Designing a nanobody against archaeal ribosomal protein uS10

The target is small ribosomal subunit protein uS10 from Archaea: MAKQTKIKLTSTSIDELNNVISLIKEVIDRTGANVRGPVPLPTKILRVSPRKSPCGEGVSTYHKFQMRIHRRIYIFDTLNDRALQQITRLPIPTTVKVELFM

The starting nanobody, numbered sequentially along its chain, is: QVQLQESGGGLVQAGGSLRLSCAASGRGVDFSNMGWYRQAPGKERELVATISRYQILIYADSVRGRFTIARDNAKNTVYLQMNSLNPEDTAVYYCNAQRDYDDGDPSEDYWGQGTQVTVSS

The two are predicted to dock like this:
């Protein structure tokens, strides 16, 4: 029970996140590892409210900008070395952060 | 042919920080994976952290949230930022690099000589 592996994925793009998840699932299926998950984490929202300053002063308008950070955690009972080697070779886009904890 | 040079080790008090660096030189330094392992006296070498060329990160659970690995592919250098150090982190830290083996050769690991990290209480 001491060798659980957690895979945390983080991205601002849900489409690219799901693509990376599919790649990881293919590796897991190919190597036969047991999976508990995915466990979706709450979306972290970063809000940026830039103030629009007209040259004349006295009027404040702003636009709300949001950055949504989507997160997923997968928990495996044990990853073998073959699965780990294949996962680390996956070509993932820079918009997706993949972290494994062992 | 390939040389891994570690730096940044030393003595630090508990709660302190150190940053390890490992620069790869030589031929064929486009590694698929680079990282750090450690070995305390009387124990087996254990994973600390690795980072792939695509920025896939692996951490030992024991260092989660305290250590951060980063890689500069242009400089063929990997860094390990170690924060909130405790005496259990005392070990020799070894840089490791792995080459892709998809071109028919067996995968090869390259290792540095190791750098001592000592955390006093």
């Amino acid at each position: 029970m001491a060798k659980q592996t957690k895979i945390k994925l983080t991205s601002t793009s849900i489409d690219e996140l799901n693509n990376v998840i599919s790649l990881i699932k293919e590796v897991i299926d190919r190597t036969g590892a047991n999976v508990r998950g995915p466990v979706p984490l709450p979306t972290k929202i970063l809000r940026v409210s830039p103030r629009k300053s007209p040259c004349g002063e006295g009027v404040s308008t702003y636009h709300k900008f949001q950055m949504r950070i989507h997160r997923r955690i997968y928990i495996f009972d044990t990853l073998n070395d073959r699965a780990l080697q294949q996962i680390t070779r996956l070509p993932i886009p820079t918009t997706v952060k993949v972290e494994l904890f062992m | 042919q390939v040389q891994l040079q570690e730096s940044g080790g030393g003595l630090v008090q508990a709660g302190g920080s150190l940053r390890l660096s490992c620069a790869a030189s030589g031929r064929g330094v486009d590694f698929s994976n680079m990282g750090w392992y450690r070995q305390a006296p009387g124990k087996e070498r254990e994973l600390v952290a690795t980072i792939s060329r695509y920025q896939i990160l692996i951490y030992a659970d024991s260092v989660r949230g305290r250590f951060t690995i980063a890689r500069d592919n242009a400089k063929n250098t990997v860094y390990l930022q170690m924060n909130s150090l405790n005496p259990e982190d005392t070990a020799v830290y070894y840089c490791n690099a792995q080459r892709d083996y998809d071109d028919g050769d067996p995968s090869e690991d390259y290792w540095g000589q190791g750098t001592q990290v000592t955390v006093s209480s």

All structures and binding outcomes here are computational predictions, and none has been measured.

Would N33P in CDR1 and Y101L in CDR3 leave the nanobody binding any differently from the starting design, our baseline? Yes, it is predicted to bind more weakly. Binder position 33 has no steady contact before or after, while L101 turns the tyrosine's faint contact with target R89 into a backbone hydrogen bond. These contacts don't explain the loss, and the baseline stays.

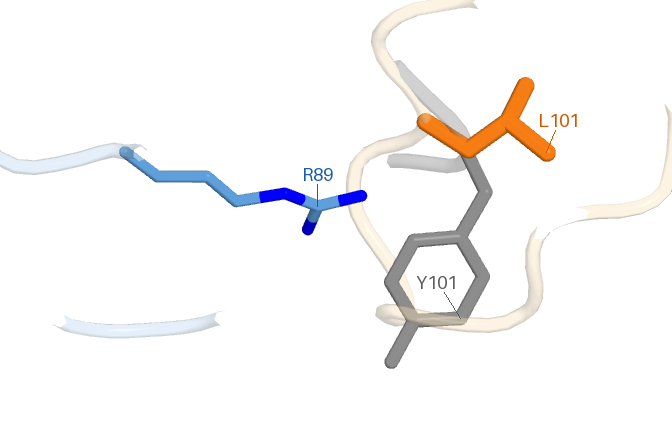
Y101L beside target R89, with the old side chain gray, the new one orange and target residues blue. The close-ups each come from a single predicted structure, whose polar contacts are dashed; the description keeps to bonds found in a majority of the models.

Is the variant with S52G and Y59T, both in CDR2, worse at binding than the baseline? Yes, it is predicted to be far worse, and cannot be placed reliably on the target. In the baseline, binder S52 rests against target T88. Binder Y59 lies against target F101 and makes backbone hydrogen bonds with target L100 and M102, like one strand pairing with another. Shrinking either side chain may remove support.

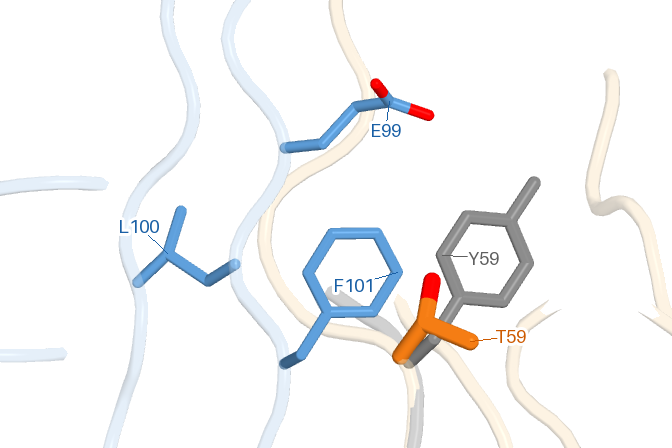
Y59T, laid onto the baseline pose, near target E99, L100 and F101.

Is the combination of S32N and N33L in CDR1 with Q55G in CDR2 affinity-enhancing, affinity-reducing or neutral? It is predicted to be enhancing, and becomes the baseline. CDR1 now reaches the target's helix: L33 settles against T88, and N32 grazes T88 and R89. Binder G55 only brushes target V98, as the glutamine did, and binder Y101 gains contact with target Q85. Leucine plausibly suits the threonine's methyl group, though no single mutation can take the credit.

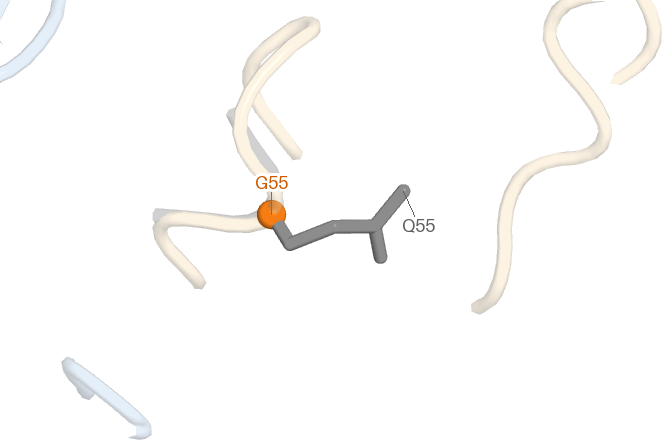
Q55G, with no target residue close enough to be drawn.

Would L57I in CDR2 and Y101H change how well this new baseline binds? No, the prediction is essentially the same, so neither is kept. Binder I57 preserves the backbone hydrogen bonds to target V98 and L100 and the contact with E99, as a strand-friendly isoleucine might. Binder H101 trades a hydrogen bond and packing with target Q85 for a backbone hydrogen bond to R89. Nearby, binder I56 and I58 pick up target L90 and L84, respectively.

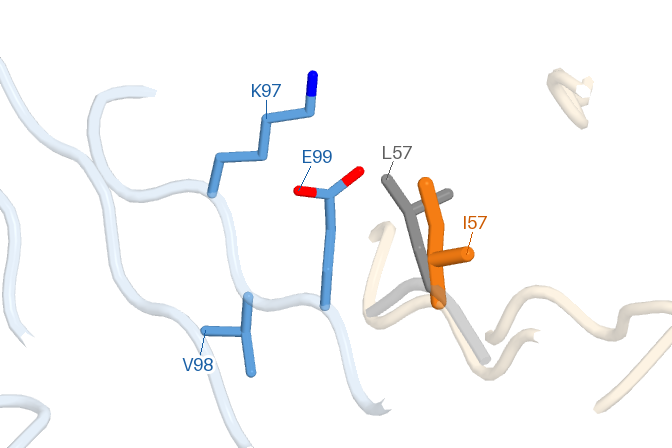
L57I beside target K97, V98 and E99.

Does a variant carrying L33V, Y54Q and Y59W bind worse than the baseline? Yes, far worse in the prediction, with no dependable binding arrangement. Three contact residues change at once, including CDR2's Y54, whose ring covers target R89, L90 and P91. Glutamine lacks that flat surface, and tryptophan may fit poorly beside target F101, but the causes cannot be separated.

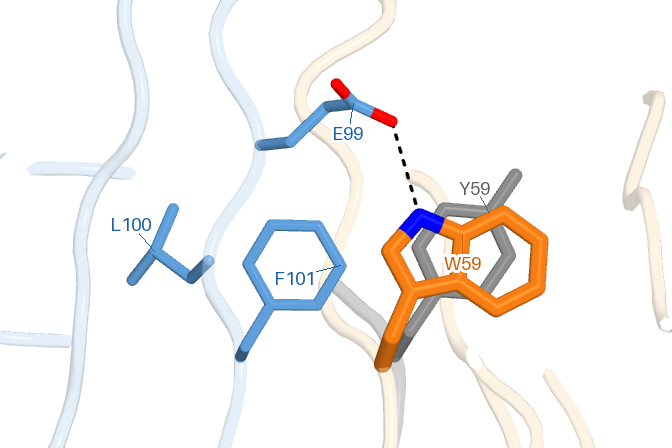
Y59W near target E99, L100 and F101.

How should we classify I56T with L57H, as enhancing, reducing or neutral? The pair is predicted to reduce affinity sharply, leaving the nanobody's position uncertain. Binder I56 normally nestles among target T88, I92 and V98, and binder L57 pairs with the target's strand. More polar side chains probably suit this largely hydrophobic stretch poorly.

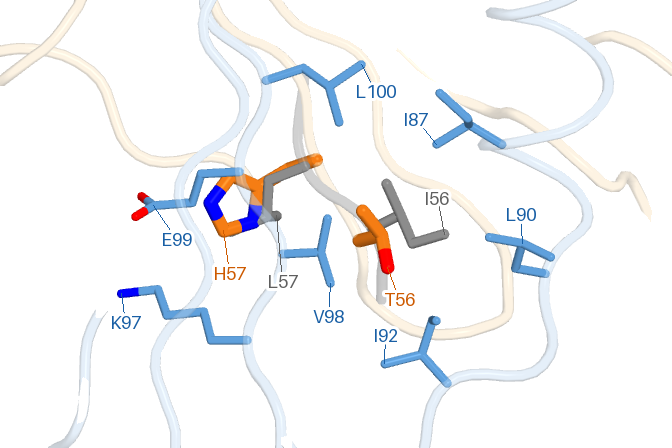
I56T and L57H, laid onto the baseline pose, near target I92, V98, E99 and L100.

Would N32T and L33T make any difference to binding? Yes, predicted binding is weaker. Binder position 32 loses its light touch on target T88 and R89, and T33 only skims T88 where leucine sat against it. Shorter side chains seem to loosen CDR1's hold on the helix, although polarity at 33 could also matter.

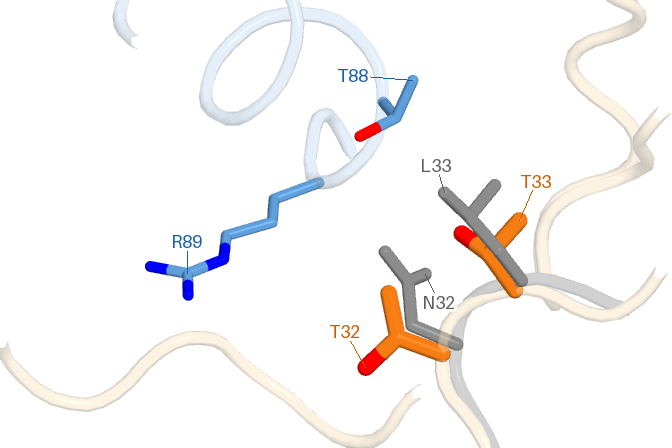
N32T and L33T beside target T88 and R89.

Is the variant with Y59N and Y101D a poorer binder than the baseline? Yes, it is expected to be poorer. Binder N59 keeps the backbone hydrogen bonds to target L100 and M102 and still meets F101, so that pairing does not require tyrosine. Binder D101 loses contact with target Q85. The cost could come from that change or from asparagine offering F101 less nonpolar surface.

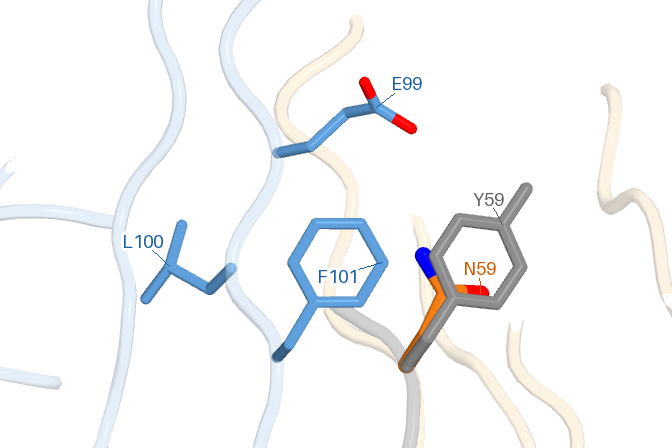
Y59N beside target E99, L100 and F101.

Are D102E and D103W, together in CDR3, enhancing, reducing or neutral? They are predicted to be neutral, and are not carried forward. Neither aspartate has a steady contact. Binder E102 now grazes target R89 and W103 leans on target D81, but binder Y101 stops packing against target Q85. The gains and the loss may cancel.

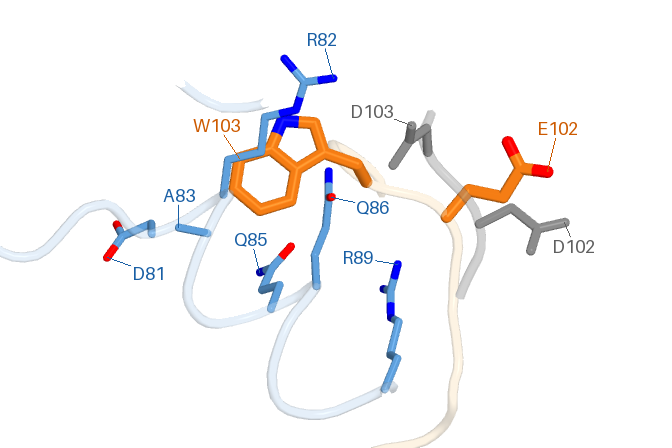
D103W and D102E near target D81, Q85 and R89.

Would L33F and L57F leave the nanobody binding any differently? Yes, it is predicted to bind far more weakly, and no convincing complex emerges. The binder's leucines sit against target T88 and along the strand at target E99, respectively. Phenylalanine is also hydrophobic, so its larger, rigid ring is the likelier problem at one or both sites.

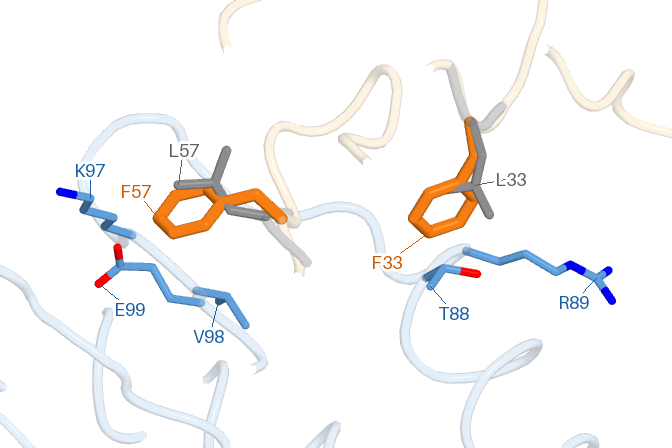
L33F and L57F, laid onto the baseline pose, near target T88, R89, K97, V98 and E99.

Does combining I58F in CDR2 with Y101R and D102E make binding worse? Yes, the predicted drop is large. Binder F58 keeps isoleucine's contacts with target L100 and M102 and adds T88, to which binder N32 now hydrogen-bonds. Binder R101 exchanges target Q85 for a backbone hydrogen bond to R89, and E102 makes no steady contact. The added contacts don't explain this result, though crowding at 58 or positive charge near target R89 might.

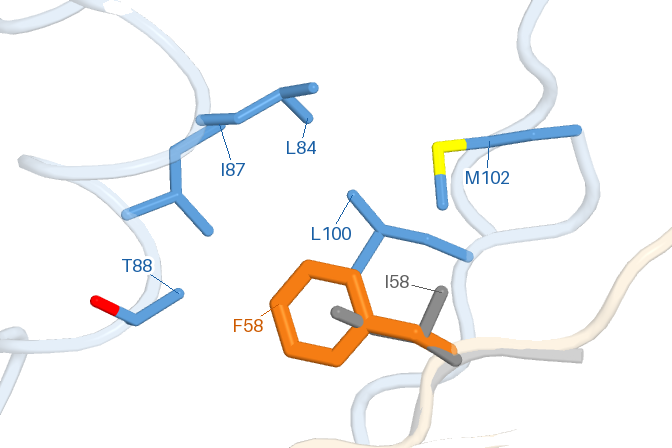
I58F among target L84, I87, T88, L100 and M102.

Would you call L33V with D103K enhancing, reducing or neutral? The prediction is neutral, and the baseline stays. Binder V33 touches target T88 only lightly, and position 103 stays clear of the target with either charge. Close packing at 33 thus seems dispensable here, and valine alone is unlikely to explain the large loss seen with Y54Q and Y59W.

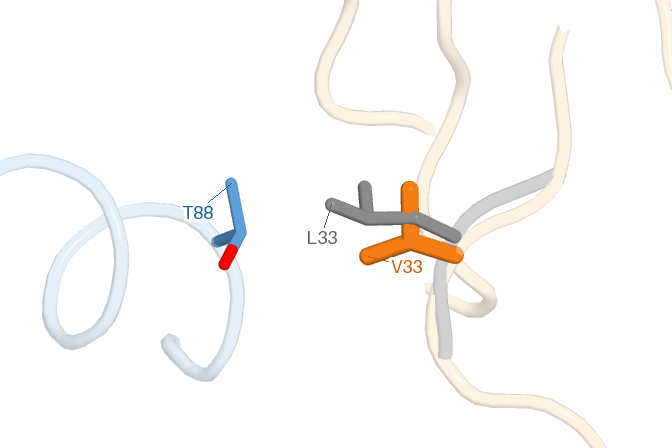
L33V beside target T88.

Would D100W and Y101F in CDR3 alter binding? Yes, they are predicted to weaken it. Binder W100 spreads over target T88 and R89, where aspartate only brushed R89, but binder L33 loses its contact with T88. Binder F101, lacking tyrosine's hydroxyl, lets go of target Q85. The tryptophan may displace a neighbor while also removing a charge that complements the arginine.

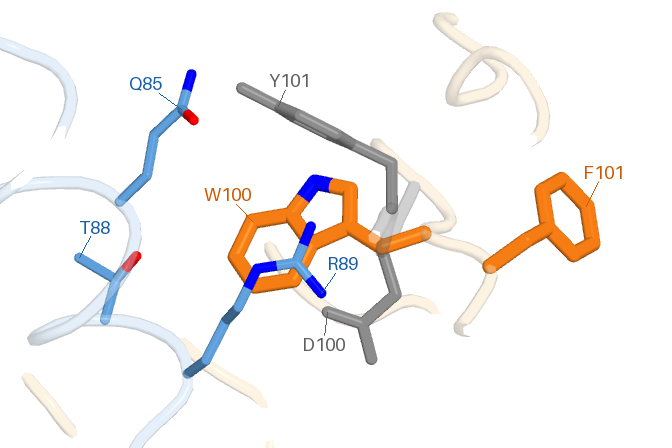
D100W and Y101F near target Q85, T88 and R89.

Is the variant with L33Y and Y59W worse than the baseline? Yes, it is computed to be much worse, with no trustworthy placement. Both mutations add bulk, against target T88 and F101 respectively. Each echoes an earlier large loss, one with a ring at binder position 33 and one with W59, so either could be responsible.

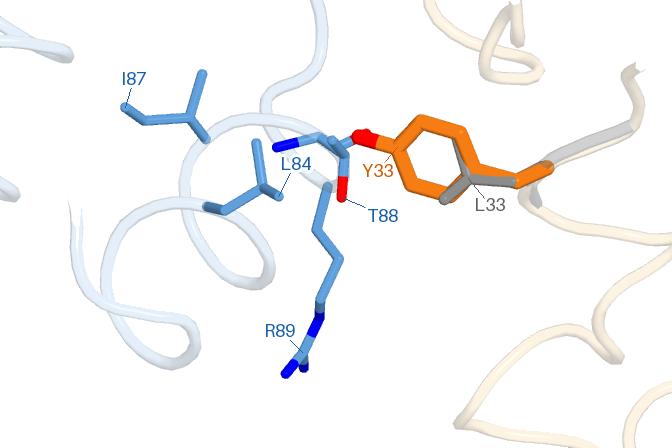
L33Y, laid onto the baseline pose, near target L84, I87, T88 and R89.

Do L33H, G55T and D103Y together enhance affinity, reduce it or leave it alone? They are predicted to reduce it greatly, and the binding arrangement becomes uncertain. Binder position 103, free of the target in the baseline, has already tolerated tryptophan and lysine. Suspicion falls more on another ring facing target T88, or on branched threonine restricting the CDR2 turn near target V98.

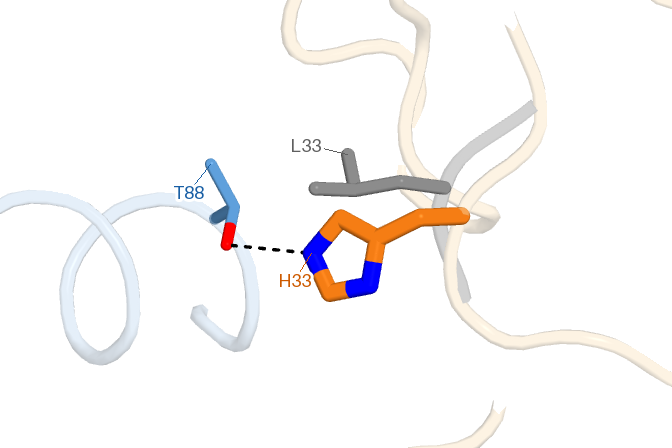
L33H beside target T88.

Would Y54F with I58N bind any differently from the baseline? Yes, far more weakly according to the prediction, which finds no reliable fit. Binder F54 retains the ring that lay over target R89, L90 and P91, losing only a hydroxyl. N58 puts a polar amide where isoleucine met target L100 and M102. That seems the more damaging change, though it is not tested alone.

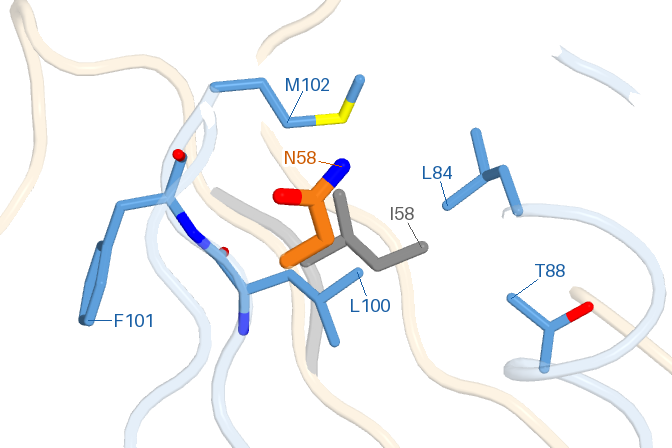
I58N, laid onto the baseline pose, near target L84, T88, L100, F101 and M102.

Is a nanobody with S52A, I56P and D102N a worse binder? Yes, it is predicted to be far worse, without a credible position on the target. In the baseline, binder S52 just reaches target T88 and D102 has no steady contact. Proline at 56 is the natural suspect, since it replaces the side chain lying among target T88, I92 and V98 and constrains the backbone beside the strand pairing.

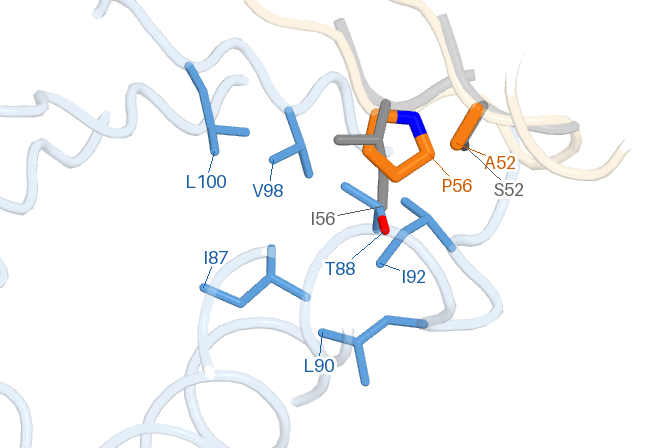
I56P and S52A, laid onto the baseline pose, near target T88, L90, I92 and V98.

Is the CDR3 pair Y101L and S107P enhancing, reducing or neutral? It is predicted to be enhancing, and becomes the baseline. Binder L101 gives up the hydrogen bond and packing with target Q85, while P107 lightly touches Q85 where serine had no steady contact. The contacts don't explain the gain, though proline may steady the loop. Y101L also appeared in the weaker N33P variant, so its context seems to matter.

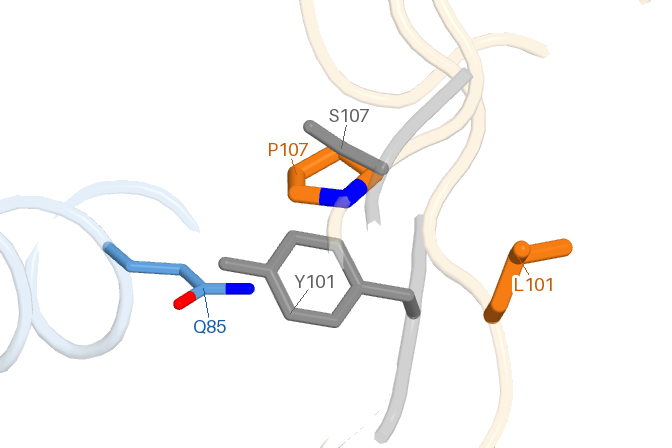
Y101L and S107P near target Q85.

Would I56Y and I58H change binding relative to this baseline? Yes, it is predicted to be far weaker, with no well-defined complex, so both are discarded. Binder I56 fits against target I92 and V98, and I58 against target L100 and M102. Bulkier, more polar rings probably match these hydrophobic surfaces badly.

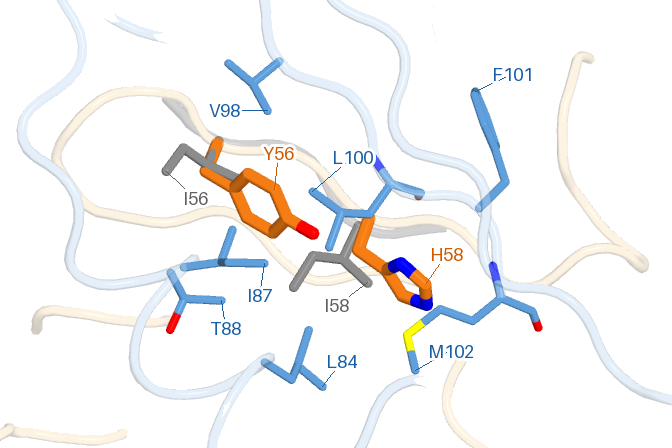
I56Y and I58H, laid onto the baseline pose, near target L84, T88, V98, L100 and M102.

The best design carries S32N, N33L, Q55G, Y101L and S107P. It is predicted to bind far better than the start, with moderate confidence in the modelled interface. Its sequence is: QVQLQESGGGLVQAGGSLRLSCAASGRGVDFNLMGWYRQAPGKERELVATISRYGILIYADSVRGRFTIARDNAKNTVYLQMNSLNPEDTAVYYCNAQRDLDDGDPPEDYWGQGTQVTVSS

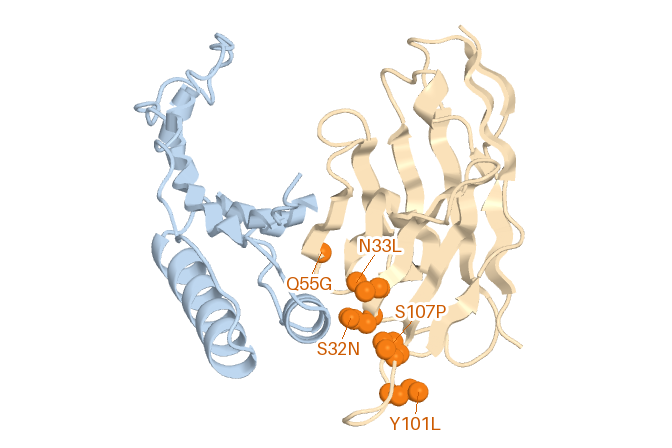
The final complex, with the target pale blue, the binder pale orange and side chains that differ from the start as orange spheres.

What does this target want from a binder? The predictions favor a CDR2 that pairs with the target's terminal strand, with binder L57, Y59 and framework D61 making backbone hydrogen bonds to target V98, L100 and M102. Around that pairing they favor isoleucine at binder positions 56 and 58, leucine or isoleucine at 57, Y59 against target F101, and Y54 over target L90 and P91.

Against the helix, they favor a modest aliphatic side chain, leucine or valine, at binder position 33 facing target T88. Binder D100 forms a salt bridge with target R89 in the final model, and L101 with P107 is favored as a pair, while 102 and 103 appear more forgiving. The changes to avoid are rings at binder position 33, polar or bulky replacements at 56 to 58, proline at 56 and tryptophan at 59. Each was tested only alongside other mutations, so these warnings remain inferences.